The target is a bacterial protein from Oscillospiraceae that contains a bifunctional deaminase-reductase C-terminal domain. Its site combines a nonpolar patch, formed by helix and strand residues, with loops carrying aspartates and arginines.

Target sequence, possibly one domain of the protein: MDTMTRPYTICYLNVSAECHIDGDFGRLPEAAPATEIFRQRWLDMYADATIYGAVTMALFTAGRVVELPKAKHTYSCEDYAAPCETCRYYVCISPDGGIAYDSPTIEVRSRGVHGIIHVLTEDISDDYLEYLREQGISYIFCGKEKLDPVLMMEKLYSKFGIKKAIISGGAYADWTLLPHGLIDEIKTMLVPVVDGDPHSNTLFKRFEGDESQPVALSLADVERVEGDGLMITYKPKNVREN

Starting design, a minibinder of 69 residues: MDVEKLTVKDLEKMDQDQKMEAVEIMSAQSAEDPGAENRFGFKKLKALLKAVKNPKYRKAISDLLGEML

Computed backbone of the complex, before any changes:
Amino acid sequence: MDTMTRPYTICYLNVSAECHIDGDFGRLPEAAPATEIFRQRWLDMYADATIYGAVTMALFTAGRVVELPKAKHTYSCEDYAAPCETCRYYVCISPDGGIAYDSPTIEVRSRGVHGIIHVLTEDISDDYLEYLREQGISYIFCGKEKLDPVLMMEKLYSKFGIKKAIISGGAYADWTLLPHGLIDEIKTMLVPVVDGDPHSNTLFKRFEGDESQPVALSLADVERVEGDGLMITYKPKNVREN
Amino acid sequence: MDVEKLTVKDLEKMDQDQKMEAVEIMSAQSAEDPGAENRFGFKKLKALLKAVKNPKYRKAISDLLGEML
Repeated sequence: MDTMTRPYTICYLNVSAECHIDGDFGRLPEAAPATEIFRQRWLDMYADATIYGAVTMALFTAGRVVELPKAKHTYSCEDYAAPCETCRYYVCISPDGGIAYDSPTIEVRSRGVHGIIHVLTEDISDDYLEYLREQGISYIFCGKEKLDPVLMMEKLYSKFGIKKAIISGGAYADWTLLPHGLIDEIKTMLVPVVDGDPHSNTLFKRFEGDESQPVALSLADVERVEGDGLMITYKPKNVREN
Repeated sequence: MDVEKLTVKDLEKMDQDQKMEAVEIMSAQSAEDPGAENRFGFKKLKALLKAVKNPKYRKAISDLLGEML
């Protein structure tokens, strides 16, 4: 019997020298060679799922929901798996809904076609559940009013067969998993640029009011790559056994 | 138009037709040169997505952002 209970999960991001993830520093030509290696290695990993927070996910879906018609049906808090030909998914962490979709799949030219799994808490409206069903979007319930990340990762494995996952931000989404021991590797491509923008997000951000403590890391690897990049692999010391 | 050199202030001064022309150029360059999206700038593409009204062009900007994410 397979003893795995959750996906092996890699937090995988391109970062500036000060570990910014979303500045315009990537536009500098000095960042290009290491960024290309980062992109190719993302493709080579061929993860079963890529996990994003709501802010990031909204950038390449239909954005945010403005208004929904009232549901015609009442729905229980049972997970829903929409039909999907692919075995690969984008996973949206947006417990209160709010993401608009215009297709049951997302196709990024370099990455191929992915189905969509939306992560919810049980206090979601029937209006949004019916909307997701109409758009062909799978969804899972992971907590009553507060997201339960352990349950989320268990369901991604048990219900969708996701064995390898990438989480690529945003900063709050990365933090959602980290204190719960749900990230097996933090793998960054440090590109040879400084962003300097005081408003850019860092690799991880703790939510206000969250009392989780800092997490210690072990260094697993440092690789110098072409273009003055460093690929650095840390393993969190709080990793849950899988 | 040199889409790689556009600034946020440049975008604020452009009308909708100029913004849509910039998106057309960006999309063509992205199709010819994978990775060109990074040279346009992540925050500038987000600003453009917020400012462009035409749904077809909003979709094109989202596709560019998807290649970066």

All structures and outcomes here come from computation, with no affinity ever measured.

At the start, binder F42, K46 and L49 in helix 4 rest against target L59, while binder K43 forms a salt bridge with target D197. Binder E67 in helix 5 meets target V108, R109 and S110, and the binder's terminal L69 lies against target T56, L59 and F60. Each candidate makes substitutions in the parent, the best binder so far, and they carry forward only if that candidate becomes the new parent.

## Candidate 1

Problem: What do I61V and G66A, both in helix 5, do to the starting design?

Solution: They are predicted to improve binding, giving a new parent. G66 only grazes the target, whereas A66 packs against target F60 and V108. The added methyl plausibly fills a small nonpolar space and steadies the helix. Position 61 makes no lasting contact either way, but a contribution from it cannot be excluded.

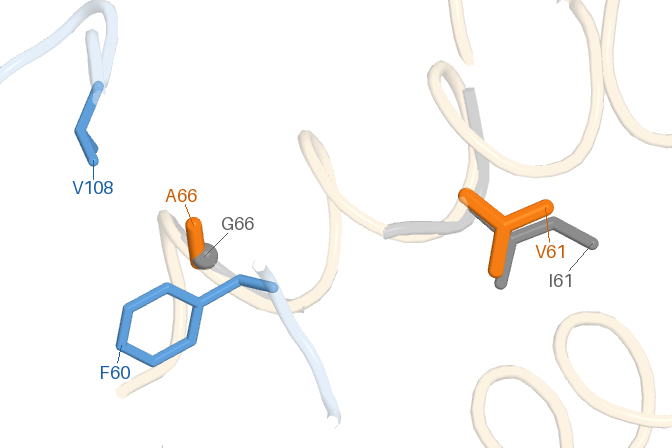
G66A and I61V are shown with target F60 and V108, with old side chains gray, new ones orange and target residues blue. These views use one predicted model apiece and draw its polar contacts as dashes; the discussion ignores those that don't recur across predictions.

## Candidate 2

Problem: How does helix 5 respond to L65R, A66L and E67K?

Solution: The candidate is predicted to bind far worse, and it cannot be placed reliably on the target. In the parent, E67 forms a salt bridge with target R39 and lies against target R109, so lysine may be repelled. Crowding at position 66, or a new charge near target L59, could also contribute.

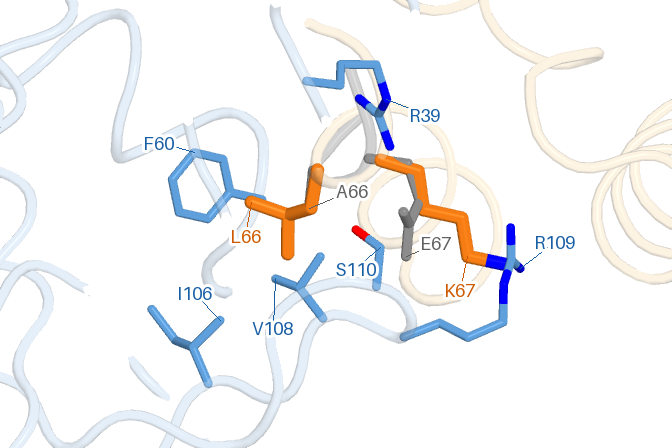
E67K and A66L are laid onto the parent's pose, near target R39, F60, V108 and R109.

## Candidate 3

Problem: What follows from S30D in helix 2 and S62Y in helix 5?

Solution: The pair is predicted to be severely damaging, and no dependable pose emerges. The parent's S30 hydrogen-bonds to target R109, and its S62 to the backbone of target L59. Tyrosine may be too bulky for that close approach, though neither substitution is tested alone.

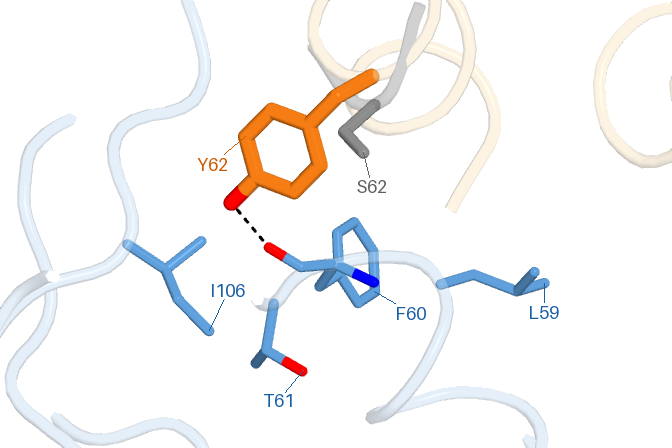
S62Y is shown with target L59, F60, T61 and I106.

## Candidate 4

Problem: How do K44T in helix 4 and L69I at the C-terminus fare?

Solution: This candidate is predicted to bind better and becomes the parent. K44 holds a positive charge near target R27, whereas T44 removes that likely repulsion and hydrogen-bonds to target D24. The backbones of binder L6, R39 and F40 also gain hydrogen bonds to target R27. I69 keeps leucine's packing and trades a backbone hydrogen bond to target Y52 for packing against it.

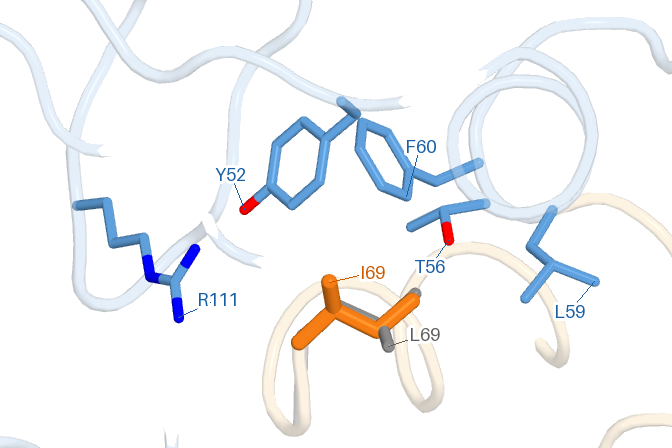
L69I appears among target Y52, T56, L59, F60 and R111.

## Candidate 5

Problem: What happens when T44K, A66G and I69L restore the starting residues?

Solution: Together they are predicted to impair binding greatly. Position 44 loses its hydrogen bond to target D24, the newly gained backbone bonds to target R27 disappear, and G66 scarcely reaches target F60 and V108. L69 still packs well, making the other two substitutions the likelier causes.

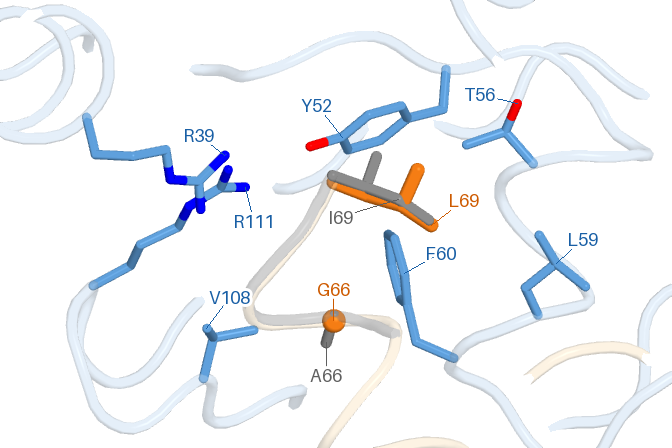
I69L and A66G are shown with target Y52, L59, F60 and V108.

## Candidate 6

Problem: What is the effect of I69L paired with I25K in helix 2?

Solution: The pair is predicted to be tolerated, with binding about unchanged, and the parent stays. Position 25 makes no stable target contact, and L69 still covers target T56, L59 and F60, although binder M68 loses a backbone hydrogen bond to target R39. Leucine and isoleucine seem interchangeable at 69, which points to K44T as the useful part of candidate 4.

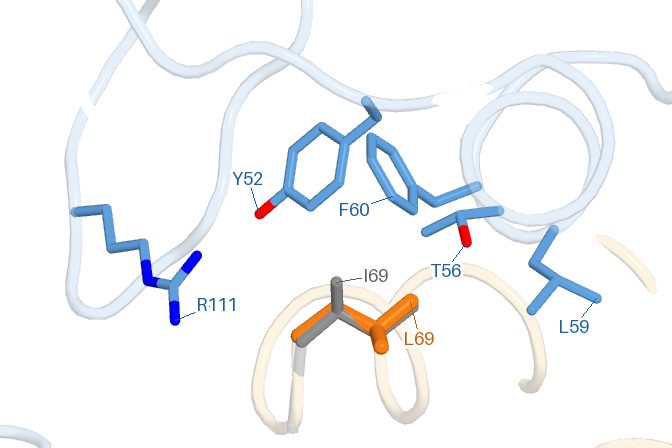
I69L is shown beside target Y52, T56, L59, F60 and R111.

## Candidate 7

Problem: What do L65F and E67D do in helix 5?

Solution: The candidate is predicted to bind worse. F65 touches target L59 as leucine does. D67 gains a salt bridge with target R109 but loses glutamate's contacts with target V108 and S110, while binder I69 comes away from target T56 and L59. Aspartate keeps the charge but may lack the reach.

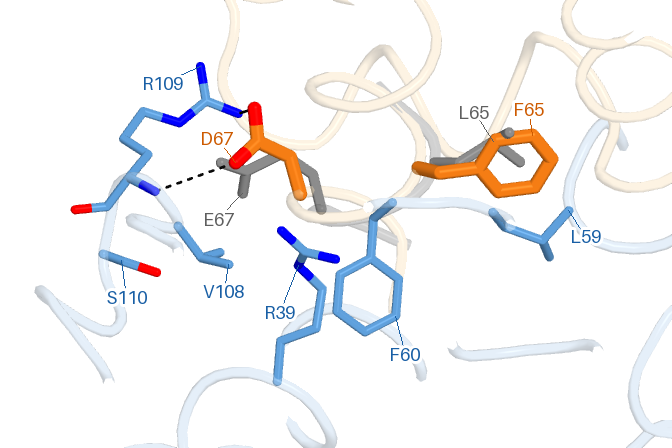
E67D and L65F appear with target L59, V108, R109 and S110.

## Candidate 8

Problem: How does F42Y in helix 4 fare alongside S62N and L65F in helix 5?

Solution: The combination is predicted to be advantageous, and all three substitutions enter the parent. Y42 retains the contacts with target D22, D24 and L59, and F65 stays on target L59. N62 keeps serine's hydrogen bond and adds packing against target F60, while binder N38 now meets target T35. Closer packing may outweigh the loss of some backbone bonds to target R27 and R39, but no single substitution can take the credit.

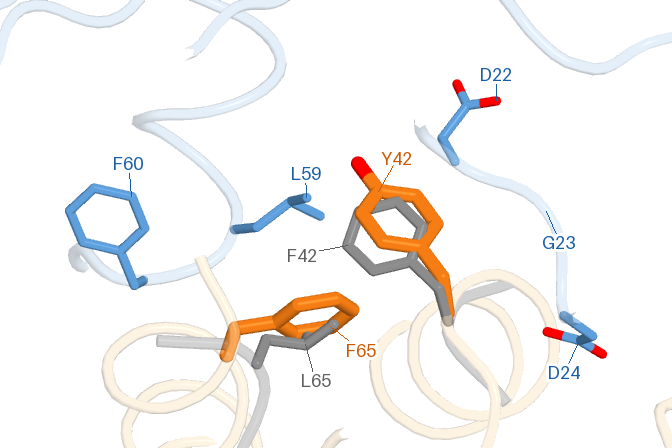
F42Y and L65F are shown with target D22, G23, D24, L59 and F60.

## Candidate 9

Problem: What comes of T44N in helix 4 and M68W in helix 5?

Solution: They are predicted to impair binding. T44 hydrogen-bonds to target D24 through both backbone and side chain, whereas N44 merely brushes target R27. Binder Y42 also loses target L59. Like methionine, W68 hardly touches the target, so its bulk appears to offer little in return.

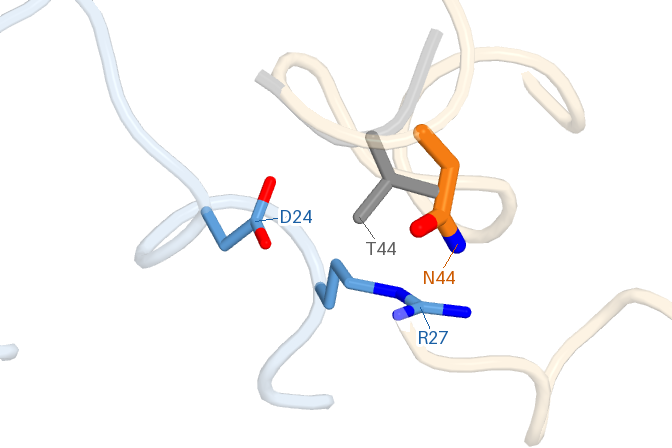
T44N is shown near target D24 and R27.

## Candidate 10

Problem: How do the loop substitutions K5M and T7I fare with Y42Q in helix 4?

Solution: This candidate is predicted to bind much worse. Positions 5 and 7 give up only faint contact with target R27. Q42, however, loses tyrosine's hold on target D22, D24 and L59, and binder K43 slips off target D22 and G23. The aromatic ring probably helps seat this helix.

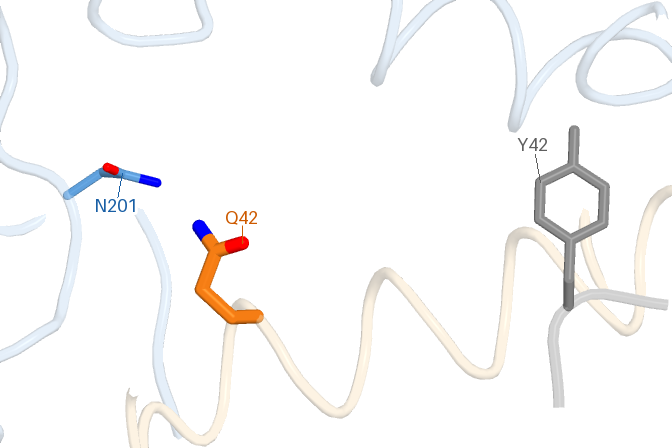
Y42Q is shown with target N201, the old binder laid onto the new pose.

## Candidate 11

Problem: What results from P34W in a loop, K43A in helix 4 and I69V at the terminus?

Solution: The set is predicted to be tolerated, with no clear gain, so the parent is kept. A43 retains only its backbone bond to target D24, losing the salt bridge to target D197, and the smaller V69 no longer reaches target L59. Meanwhile W34 packs against target R39, L43 and S110, and binder E37 and N38 engage target R39. These gains may offset the losses.

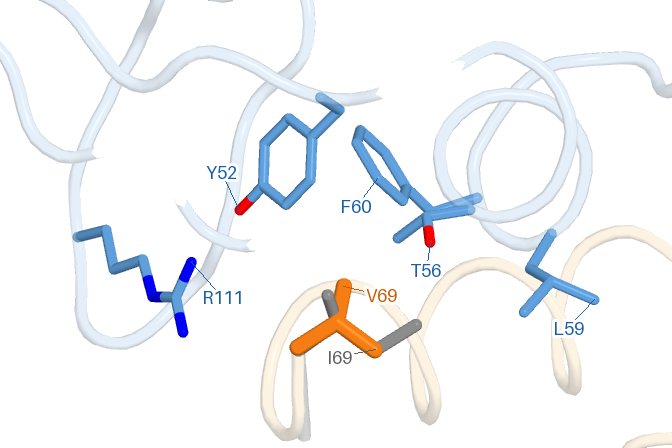
I69V appears with target Y52, T56, L59, F60 and R111.

## Candidate 12

Problem: What do R39E in binder helix 3 and T44N and L49M in helix 4 do?

Solution: They are predicted to be highly damaging. Binder E39 gains a backbone hydrogen bond to target R27, but N44 again forfeits the bonds to target D24, and neither binder M49 nor Y42 packs against target L59. Loosening helix 4 at both places may explain the large drop.

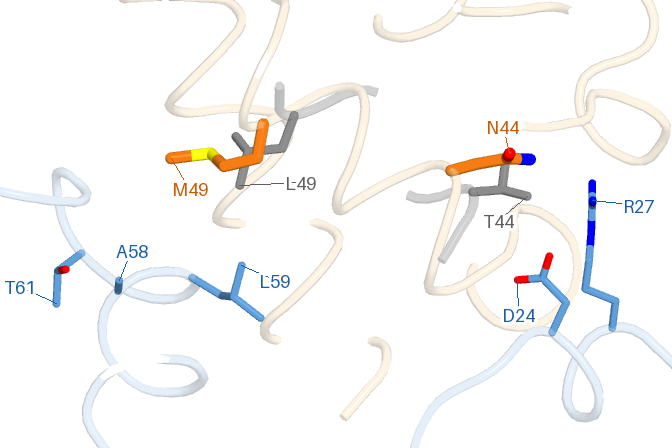
T44N and L49M are shown with target D24, R27, A58, L59 and T61.

## Candidate 13

Problem: What happens with G41L, in the loop before helix 4, and K43E?

Solution: Binding is predicted to be far worse, with no trustworthy pose. Glutamate puts a negative charge where the parent's lysine meets target D22, D24 and D197, so repulsion is plausible. Leucine may also disturb the turn where glycine passes target D24 and R27.

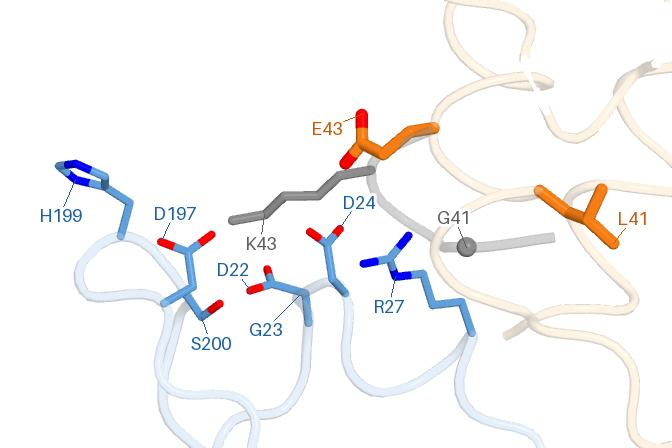
K43E and G41L appear with target D22, D24, R27, D197 and S200.

## Candidate 14

Problem: How does helix 4 respond to Y42F and T44K?

Solution: The pair is predicted to impair binding sharply. F42 makes the same contacts as tyrosine. K44 loses the bonds to target D24 and returns a positive charge beside target R27, which loses its bonds to the backbones of binder L6 and F40. In line with candidates 4 and 5, lysine is the likelier cause.

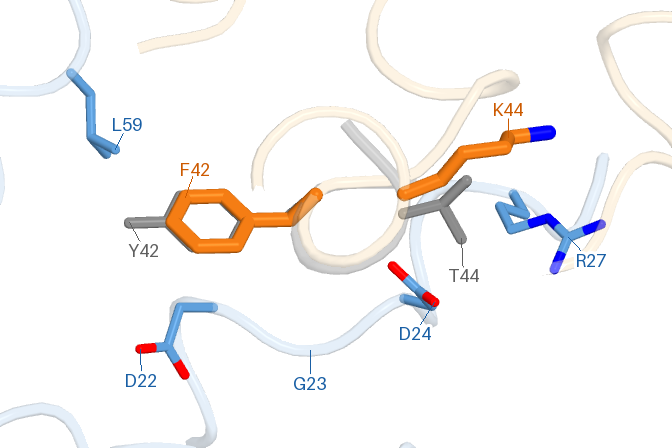
Y42F and T44K are shown with target D22, D24, R27 and L59.

## Candidate 15

Problem: What follows from G41I in the loop and A66T in helix 5?

Solution: The candidate is predicted to bind far worse, and its placement is too uncertain to assign contacts. Branched side chains replace small residues near target D24 and R27 and against target F60 and V108. Either could crowd the interface or strain the binder's backbone.

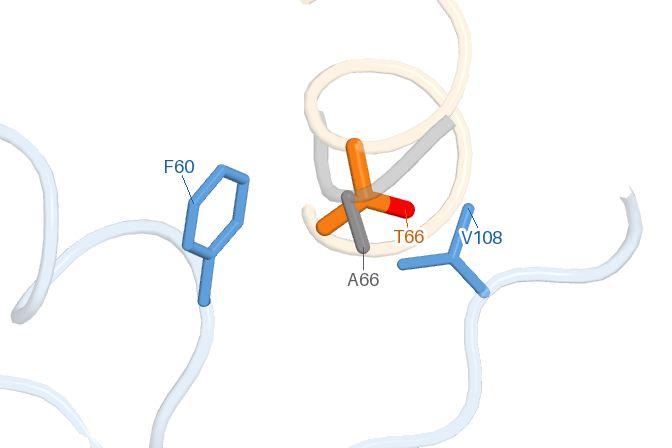
A66T is shown beside target F60 and V108.

## Candidate 16

Problem: What is the effect of G41Y in the loop with F65M in helix 5?

Solution: It is predicted to be strongly damaging. Y41 adds packing against target D24 and R27 and a hydrogen bond to the latter, while M65 keeps target L59, so the local contacts do not explain the result. Elsewhere, binder L6, S30 and N38 lose contacts with target R27, R109 and T35, respectively, suggesting that the binder shifts to make room.

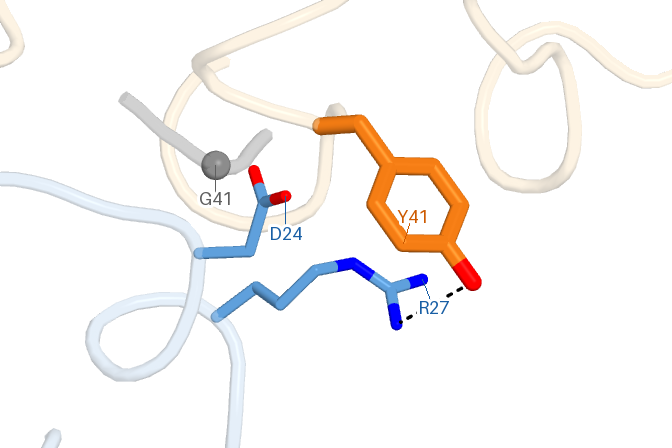
G41Y appears with target D24 and R27.

## Candidate 17

Problem: How does F65M fare with K43I in helix 4?

Solution: The pair is predicted to impair binding. M65 again rests on target L59. I43 stays against target G23 and D24 but cannot make lysine's salt bridge to target D197 or hydrogen bond to target S200. Candidate 11 absorbs similar losses, perhaps through its added contacts. The milder drop here also suggests that F65M alone does not account for candidate 16.

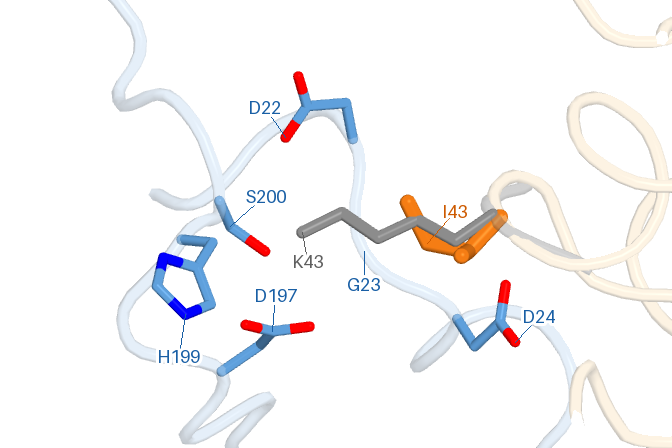
K43I is shown with target D22, G23, D24, D197 and S200.

## Candidate 18

Problem: What do A31D in helix 2 and A66W and E67Q in helix 5 do?

Solution: The candidate is predicted to bind much worse. W66 reaches additional target residues, including Y52, M57, Y90 and I106, but Q67 loses target V108 and S110, keeping only R109. D31 loses a slight touch on target R109, and binder T44 loses its backbone bond to target D24. The ring's wider contact may come at the expense of fit elsewhere.

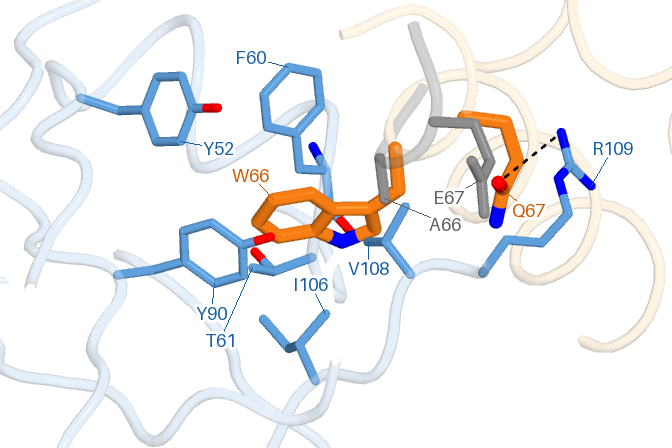
A66W and E67Q appear with target Y52, F60, Y90, I106, V108 and R109.

## The resulting design

Candidate 8 is the best overall, carrying F42Y, K44T, I61V, S62N, L65F, G66A and L69I. It is predicted to bind far better than the start, with a confidently modelled interface.

Final sequence: MDVEKLTVKDLEKMDQDQKMEAVEIMSAQSAEDPGAENRFGYKTLKALLKAVKNPKYRKAVNDLFAEMI

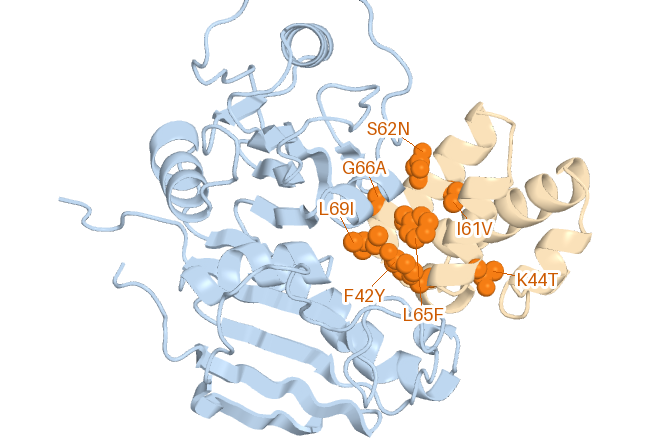
The whole final complex shows the target in pale blue and the binder in pale orange, with side chains that differ from the start as orange spheres.

## What this target wants

Because the substitutions come in groups, preferences at single positions are inferences. Along target D22 to R27, the predictions favor glycine at binder position 41, an aromatic ring at 42 and threonine at 44 to hydrogen-bond with target D24. Lysine at 43 suits target D197 and S200, although alanine is tolerated alongside new contacts elsewhere.

Around target L59, F60 and V108, they favor leucine at binder position 49, a compact hydrogen-bonding residue at 62, a nonpolar residue at 65, alanine at 66 and an aliphatic side chain at 69. Glutamate at 67 appears to have the length and charge to engage target V108 through S110.

The predictions argue against bulky residues at binder positions 41 and 66, tyrosine at 62, glutamine at 42 and asparagine at 44. They also disfavor like charges facing each other, as with lysine at 44 or 67 near the target's arginines, or glutamate at 43 among its aspartates.